# Fitting a minibinder to the helix and strand of an archaeal macro domain

How do you hold on to a protein surface that is partly oily and partly polar? Our site sets the aromatic rings of a helix beside the hydrogen-bonding backbone of a strand. A partner has to cover the rings while replacing the water it strips from the polar groups. The target is a macro domain-containing protein from the Asgard group, and our partner is a 71-residue minibinder.

Target sequence: MKKIAETRYKNLVIQVFHGNITDLTVDAIVNPSNKYLKMDSGIALAIKKAAGKVVEDEAFNILKNYKNQSHLKDYGGFCPIGEAVITTAGNLKPNIKFIIHTPIMNDLIEESNRNRLLSAIRATMQRAYELWWNLGLDKDSVEVKSIAFPAMGIESGGITKKKSAKAIIDGIINQSNTYFVNAPLNNIILCDIDLEMVEEFKNGLKYFEED

Starting binder: MKKRMAVRYKVGDRNIIYVLEKDGDVINIYRLEASDVDLDDFDGELVETVPVKNLSFTELIRIVEELVKKL

In silico complex, binder last:
Amino acid sequence: MKKIAETRYKNLVIQVFHGNITDLTVDAIVNPSNKYLKMDSGIALAIKKAAGKVVEDEAFNILKNYKNQSHLKDYGGFCPIGEAVITTAGNLKPNIKFIIHTPIMNDLIEESNRNRLLSAIRATMQRAYELWWNLGLDKDSVEVKSIAFPAMGIESGGITKKKSAKAIIDGIINQSNTYFVNAPLNNIILCDIDLEMVEEFKNGLKYFEED
Amino acid sequence: MKKRMAVRYKVGDRNIIYVLEKDGDVINIYRLEASDVDLDDFDGELVETVPVKNLSFTELIRIVEELVKKL
């Protein structure tokens, strides 16, 4: 695991790492998922192999028993784009506490690949804010101080590494500009095993530095 | 300590901030016209108070959106 670059944006420290996202010490990692939250390929399968099948089973149970998550409603057994599901990190605990599953594939033909990623970033960050707020949940307030994002939409979404990096970064900027929060989130990690993707994340840090 | 967050809307040329404050069993919703806010020291109009019980984050944001529509 190697830190490649760092910048700051408002209250956030933004870091780029080269390595396996499951090797981080971070409160939450993001699973760019399908709508059924099945972890059968790509980064999702890599996460399941490291975290254990229990994480996938938790995600299935949440979709089946939607009343246990106050932000969900009965979508008919799937998680649509614009939503996110939080599970434990399974065998990745205690170094990683949560996995935030957010779909980036859907049947909605009016949405661009960029807009799908923007919606996923928004849902991910809103879910972390909700845990801190403890609204309508049966659990005590939970702090998510850091979130790690991998490349999103490359293999399954047909988007270039450059466009993926820009959409992820623009999504983070949009959330930082849309909501003012005193929630504990202060660290974003952009992490991938692919050096070309890491280079695009590094180059994309310039977007945090624009006026 | 009270938990606060803000949501900013642009309504025409105006910047409107709603501060959402969890205070025990209720959420207090304050409104102010500004481009920025200090959540530890702000002066806003209390426009709504809603119970926390069974309130989702999504429903809370919908309540704020309805308040925006009345502007």

Every structure here is computed, and every change in binding is a prediction rather than a measurement. We compare each candidate with the template, meaning the best design so far.

## 1. L60A

We begin in the binder's helix, where Leu60 only grazes the target's Leu135. Trimming it to alanine is predicted to be helpful, and L60A enters the template.

Ala60 makes no lasting target contact, but the backbones of binder Lys2 and Arg4 gain hydrogen bonds to the target's Asn182. Perhaps the smaller side chain lets the binder settle differently.

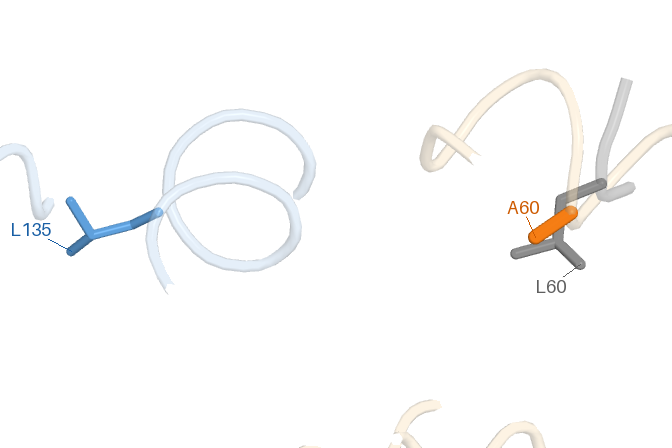
L60A near Leu135, with the old side chain in gray, the new one in orange and the target's residues in blue. Throughout, dashed lines are the polar contacts of just the one model drawn; the discussion ignores those that don't recur across predictions.

## 2. R8G

Arg8, in the binder's first strand, lies against the target's Asn177 and Phe180 and hydrogen-bonds to the backbones of Asn177 and Thr178. The mutation to glycine is predicted to be harmful.

Only the backbone bond to Thr178 survives. Glycine has no side chain to supply the rest, and its flexibility may also loosen the strand.

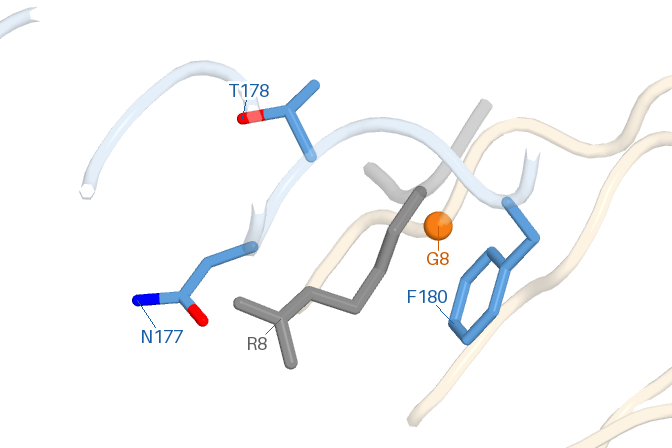
R8G beside the target's Asn177, Thr178 and Phe180.

## 3. K3D and R62G

Binder Lys3 rests on the target's Trp132 and Trp133 and hydrogen-bonds to the Trp132 backbone, while Arg62 brushes Ser70 and His71. Together, these mutations are predicted to be very harmful.

Neither new residue holds a target contact. Aspartate lacks both lysine's reach over the rings and its ability to donate a hydrogen bond, but glycine could also weaken the binder's helix, so we cannot divide the blame.

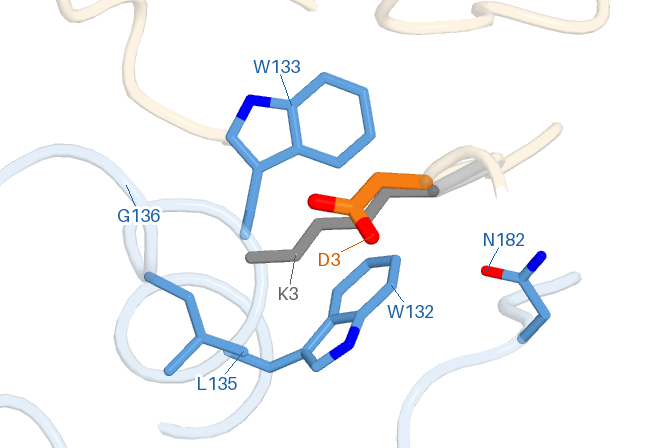
K3D with the target's Trp132, Trp133 and Leu135.

## 4. M5D and A6L

In the binder's first strand, Met5 touches the target's Trp133 and Val181, and Ala6 sits against Phe180, bonded backbone to backbone. This candidate is predicted to be very harmful to binding.

The binder shifts. Asp5 finds hydrogen bonds to the target's Tyr129 and Asn182 but leaves Trp133, and Leu6 trades Phe180 for Val181. The new polar contacts apparently cannot repay the disrupted strand pairing.

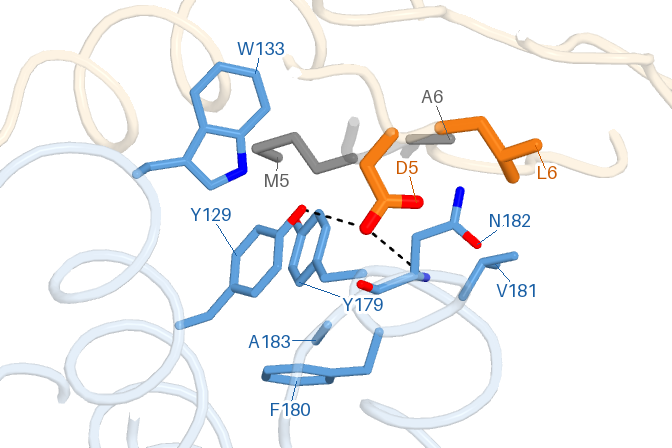
M5D and A6L among the target's Tyr129, Trp133, Phe180, Val181 and Asn182.

## 5. A6L

Now take A6L alone, at the position that pairs with the target's Phe180. It is predicted to be harmful, though less so than the pair, which suggests that M5D adds damage of its own.

Leu6 keeps alanine's contacts, yet binder Val37 loses Phe180 and Leu39 loses Asn182. The extra bulk may push that neighboring loop away.

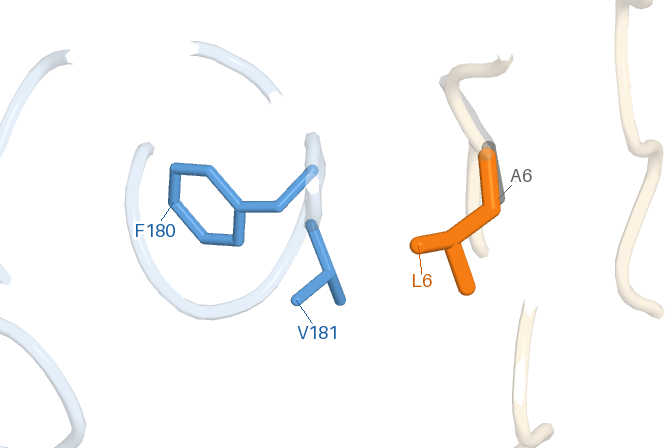
A6L beside the target's Phe180 and Val181.

## 6. R4E and E59Q

Binder Arg4 hydrogen-bonds through its backbone to the target's Asn182, and Glu59 skims Ser70. The combination is predicted to be strongly harmful, so our template still carries only L60A.

Gln59 behaves much as before, but Glu4 loses the Asn182 bonds, as does binder Lys2. This end of the strand seems to loosen, although neither mutation is tested alone.

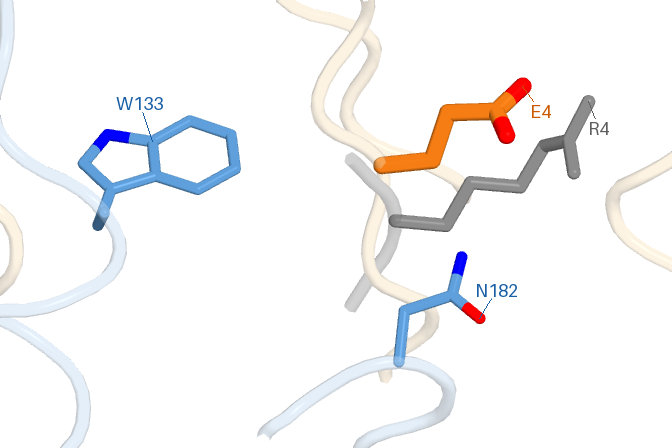
R4E near the target's Trp133 and Asn182.

## 7. F57Y and T58S

In the binder's helix, Phe57 nestles among the target's Gln126, Tyr129, Glu130 and Tyr179, while Thr58 touches His71. Changing both is predicted to be helpful, and both join the template.

Tyr57 keeps most of those neighbors, exchanges Tyr179 for Trp133, and hydrogen-bonds to Gln126 and, through its backbone, Asn134. Ser58 makes only glancing contact. A ring with a polar tip plausibly suits this mixed patch, though serine may share the credit.

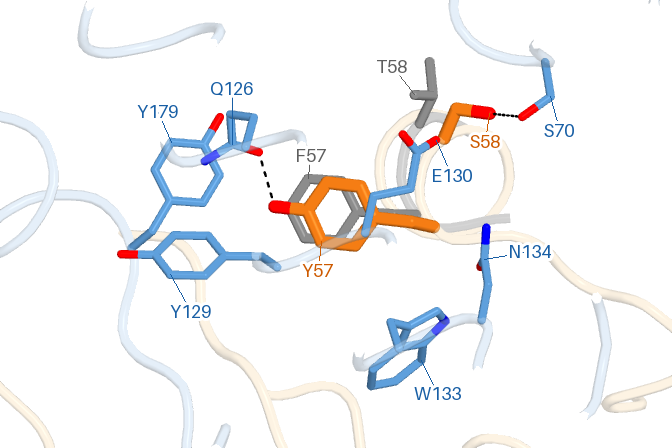
F57Y and T58S with the target's Ser70, Gln126, Tyr129, Glu130, Trp133 and Asn134.

## 8. K22R and L67V

Lys22, in the binder's second strand, lies along the target's Trp133 and hydrogen-bonds to its backbone. Binder Leu67 has no persistent target contact. The pair is predicted to be harmful.

Arg22 keeps lysine's contacts and also reaches the target's Leu137, while Val67 stays clear of the interface. The cost may lie with binder Tyr57, which loses its hydrogen bonds and its contact with Trp133.

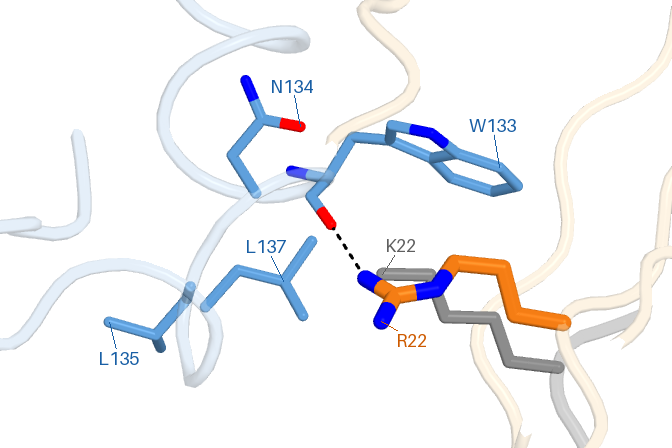
K22R beside the target's Trp133, Leu135 and Leu137.

## 9. L67V

What about L67V by itself, at a position away from the target? It too is predicted to be harmful.

Valine makes no contact, yet binder Tyr57 again loses its bonds to the target's Gln126 and Asn134. Valine is less suited to helices than leucine, so the effect may travel through the binder's helix. We need not blame arginine for the previous result.

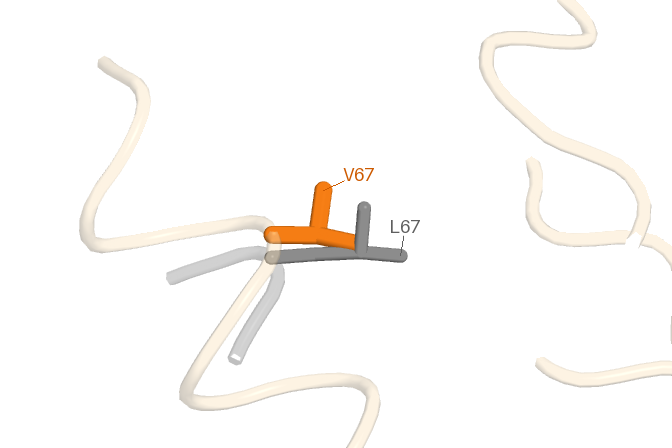
L67V, with no target residue close enough to be drawn.

## 10. Y57A

Here we remove the ring of binder Tyr57, which touches the target's Gln126, Tyr129, Glu130 and Trp133 and bonds to Gln126 and Asn134. The mutation is predicted to be harmful.

Ala57 reaches only Glu130 and Trp133, with no hydrogen bonds. The tyrosine side chain evidently contributes, but this cannot separate its ring from its hydroxyl.

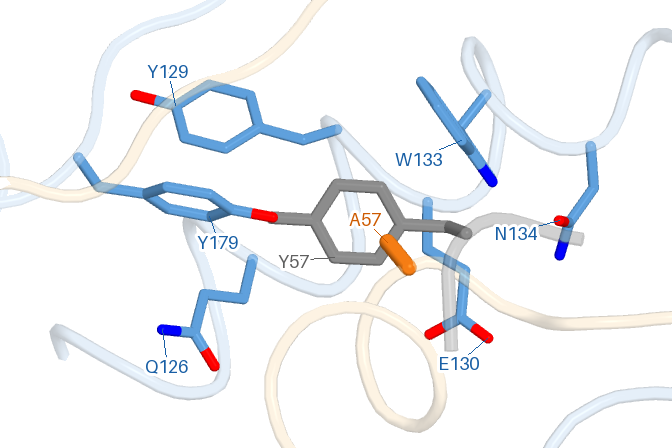
Y57A facing the target's Gln126, Tyr129, Glu130, Trp133 and Asn134.

## 11. R4V, K22R and L39V

Binder Arg4 pairs with the target's Asn182, Lys22 holds Trp133, and Leu39, in a loop, covers Phe180, Val181 and Asn182. This trio is predicted to be helpful and is carried into the template.

All three positions keep their contacts, and Arg22 adds the target's Leu137. Binder Asp36 now touches Phe180, and Asp40 bonds to Asn182. Valine favors strands and may steady position 4, while a smaller residue at 39 may let the loop approach, but no single mutation can claim the gain.

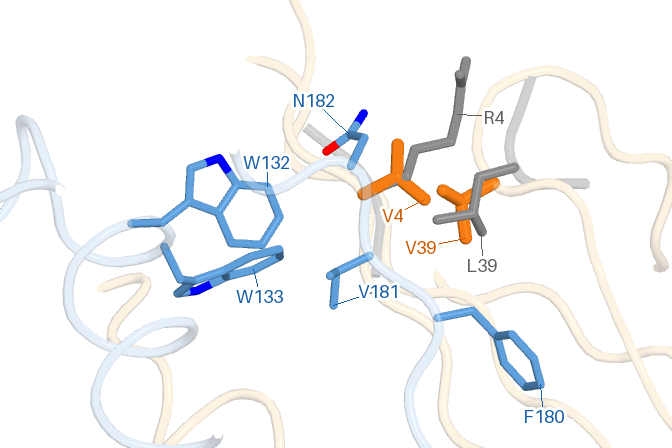
R4V and L39V near the target's Trp132, Trp133, Phe180, Val181 and Asn182.

## 12. L20F and Y57F

Binder Leu20 just reaches the target's Trp133, and Tyr57 makes its ring contacts and bonds to Gln126 and Asn134. Phenylalanine at both positions is predicted to be very harmful.

Phe20 meets Trp133 more fully, but Phe57 loses that residue and its hydrogen bonds, and binder Arg22 loses its bond to Trp133. The missing hydroxyl, crowding around the tryptophan, or both could be responsible.

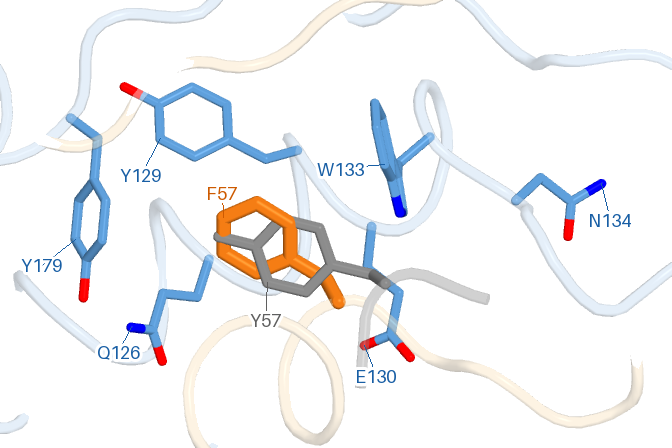
Y57F with the target's Gln126, Tyr129, Glu130, Trp133 and Asn134.

## 13. I27L and Y57F

Next, Y57F accompanies a mutation at Ile27, which touches the target's Trp133 from the binder's third strand. Tyr57 starts with the same contacts as before. Again the change is predicted to be very harmful.

Leu27 adds the target's Leu135, but binder Arg22 lets go of Trp133. Phe57 keeps the ring contacts and gains a backbone bond to Glu130, losing those to Gln126 and Asn134. The repetition points toward the hydroxyl, without isolating it.

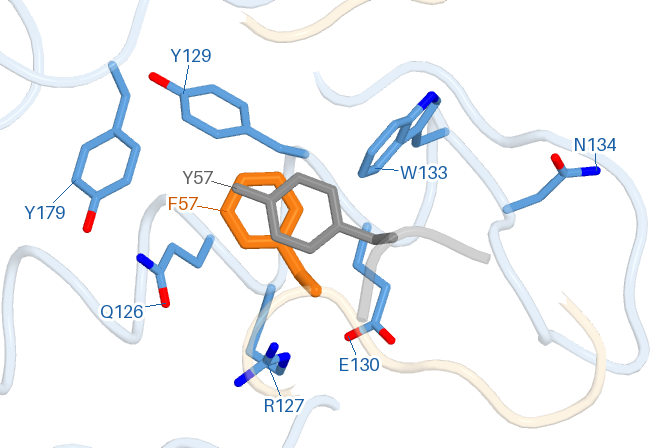
Y57F among the target's Gln126, Arg127, Tyr129, Glu130, Trp133 and Asn134.

## 14. V4N and I17L

Binder Val4 pairs with the backbone of the target's Asn182, and Ile17 lightly touches Phe180. These mutations are predicted to be strongly harmful.

The binder moves: Asn4 keeps only part of the bonding to Asn182, Leu17 grazes Val181, and binder Ala6 now pairs with Val181. Both mutations remove strand-favoring, beta-branched side chains, which may let the pairing slip.

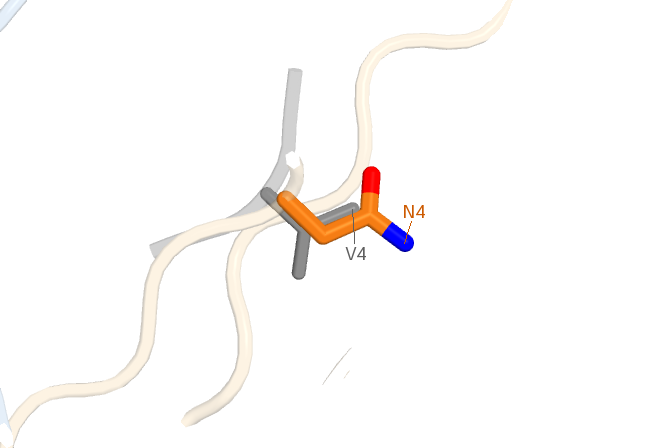
V4N, with the old binder laid onto the new pose and no target residue close enough to be drawn.

## 15. K3T, V39I and A60V

Binder Lys3 lies on the target's Trp132 and Trp133, bonding to the backbones of Trp132 and Leu135. Val39 covers Phe180 through Asn182, and Ala60 skims Trp133. The combined change is predicted to be very harmful.

In a shifted pose, Thr3 touches the tryptophans without hydrogen bonds, Ile39 keeps only Asn182, and Val60 still skims Trp133. Lost reach at position 3 and added bulk at the others are both plausible causes.

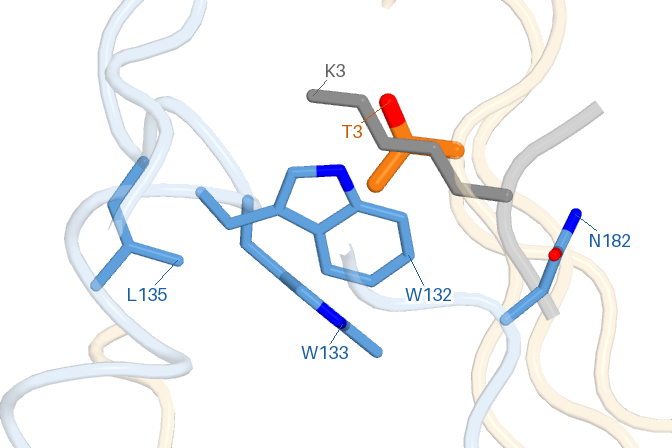
K3T beside the target's Trp132, Trp133 and Leu135.

## 16. K2S and V4L

Binder Lys2 and Val4 both hydrogen-bond through their backbones to the target's Asn182. Replacing them is predicted to be very harmful.

Ser2 drifts out of contact and Leu4 merely brushes the surface. If position 4 is responsible, being hydrophobic is not enough there; the side chain must also suit the backbone geometry.

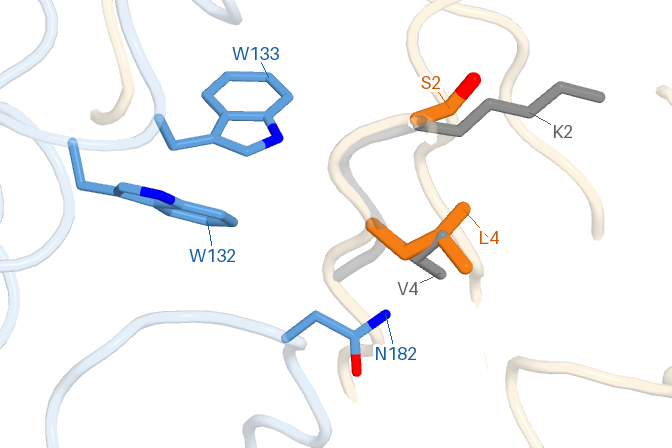
V4L and K2S near the target's Trp132, Trp133 and Asn182.

## 17. M5R and L55Q

Binder Met5 sits between the target's Trp133 and Val181, while Leu55 lies at the fringe of Trp133 and Asn134. This pair is predicted to be severely harmful.

No reliable bound arrangement emerges, so we have no new contacts to read. A charge in methionine's oily niche is a likely problem, echoing M5D, though L55Q may also matter.

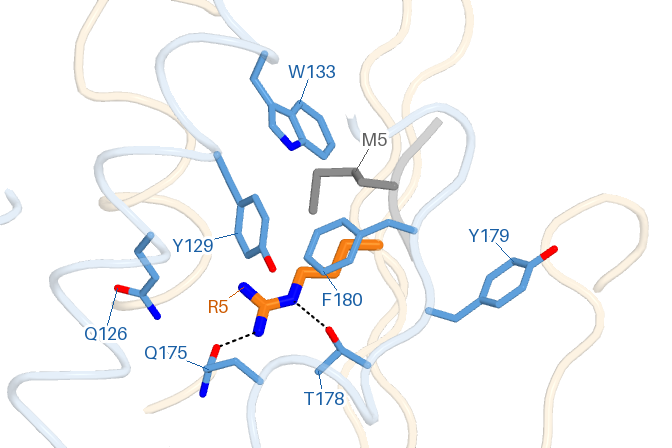
M5R with the target's Tyr129, Trp133, Tyr179 and Phe180.

## 18. R22K and S56Q

Binder Arg22 bonds to the backbone of the target's Trp133 and touches both Trp133 and Leu137. Ser56 only just meets Trp133 and Asn134. This candidate is predicted to be helpful and becomes the template.

Lys22 keeps the hold on Trp133 but not Leu137, Gln56 settles against Asn134, and binder Met5 gains Trp132. Glutamine's longer reach may help, though the mutations are not separated.

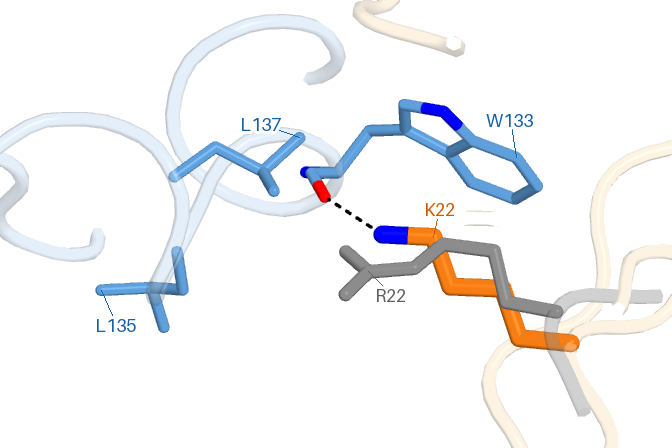
R22K beside the target's Trp133, Leu135 and Leu137.

## What this target asks of a binder

That last candidate is our best overall, carrying R4V, L39V, S56Q, F57Y, T58S and L60A. It is predicted to bind far better than the starting design, with a confidently modelled interface.

Final binder: MKKVMAVRYKVGDRNIIYVLEKDGDVINIYRLEASDVDVDDFDGELVETVPVKNLQYSEAIRIVEELVKKL

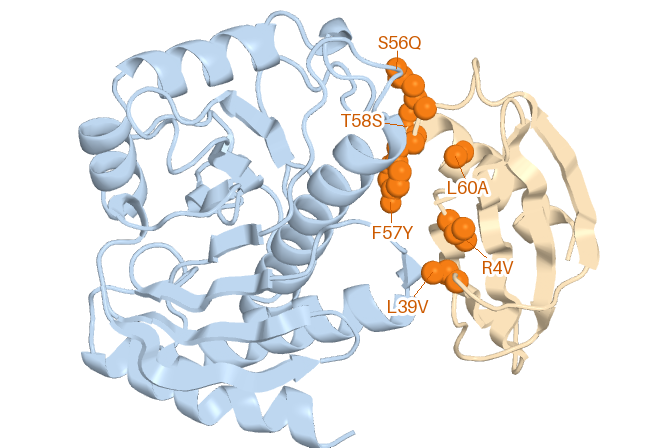
The final complex, with the target in pale blue, the binder in pale orange and the side chains that differ from the start as orange spheres.

The predictions favor a binder strand whose positions 4, 6 and 8 pair with the target's Asn182, Phe180 and Thr178. Valine or arginine preserves that pairing at 4, small alanine suits 6, and arginine at 8 reaches Asn177. A compact hydrophobic residue at 39 covers the same target strand.

Around the target's Trp132 and Trp133, they favor uncharged, oily methionine at binder position 5 and long, basic side chains at 3 and 22 that can lie along the rings and bond to the backbone. Tyrosine is preferred at 57, where it can bond to the target's Gln126, supported by alanine at 60 and leucine at 67.

The models argue against bulk at 6, glycine at 8, alanine at 57 and valine at 67. Less certainly, because these come in combinations, they disfavor a charge at 5, a short side chain at 3 and phenylalanine in place of Tyr57. Throughout, a new contact seldom appears to repay a disturbance to the strand pairing or the grip on Trp133.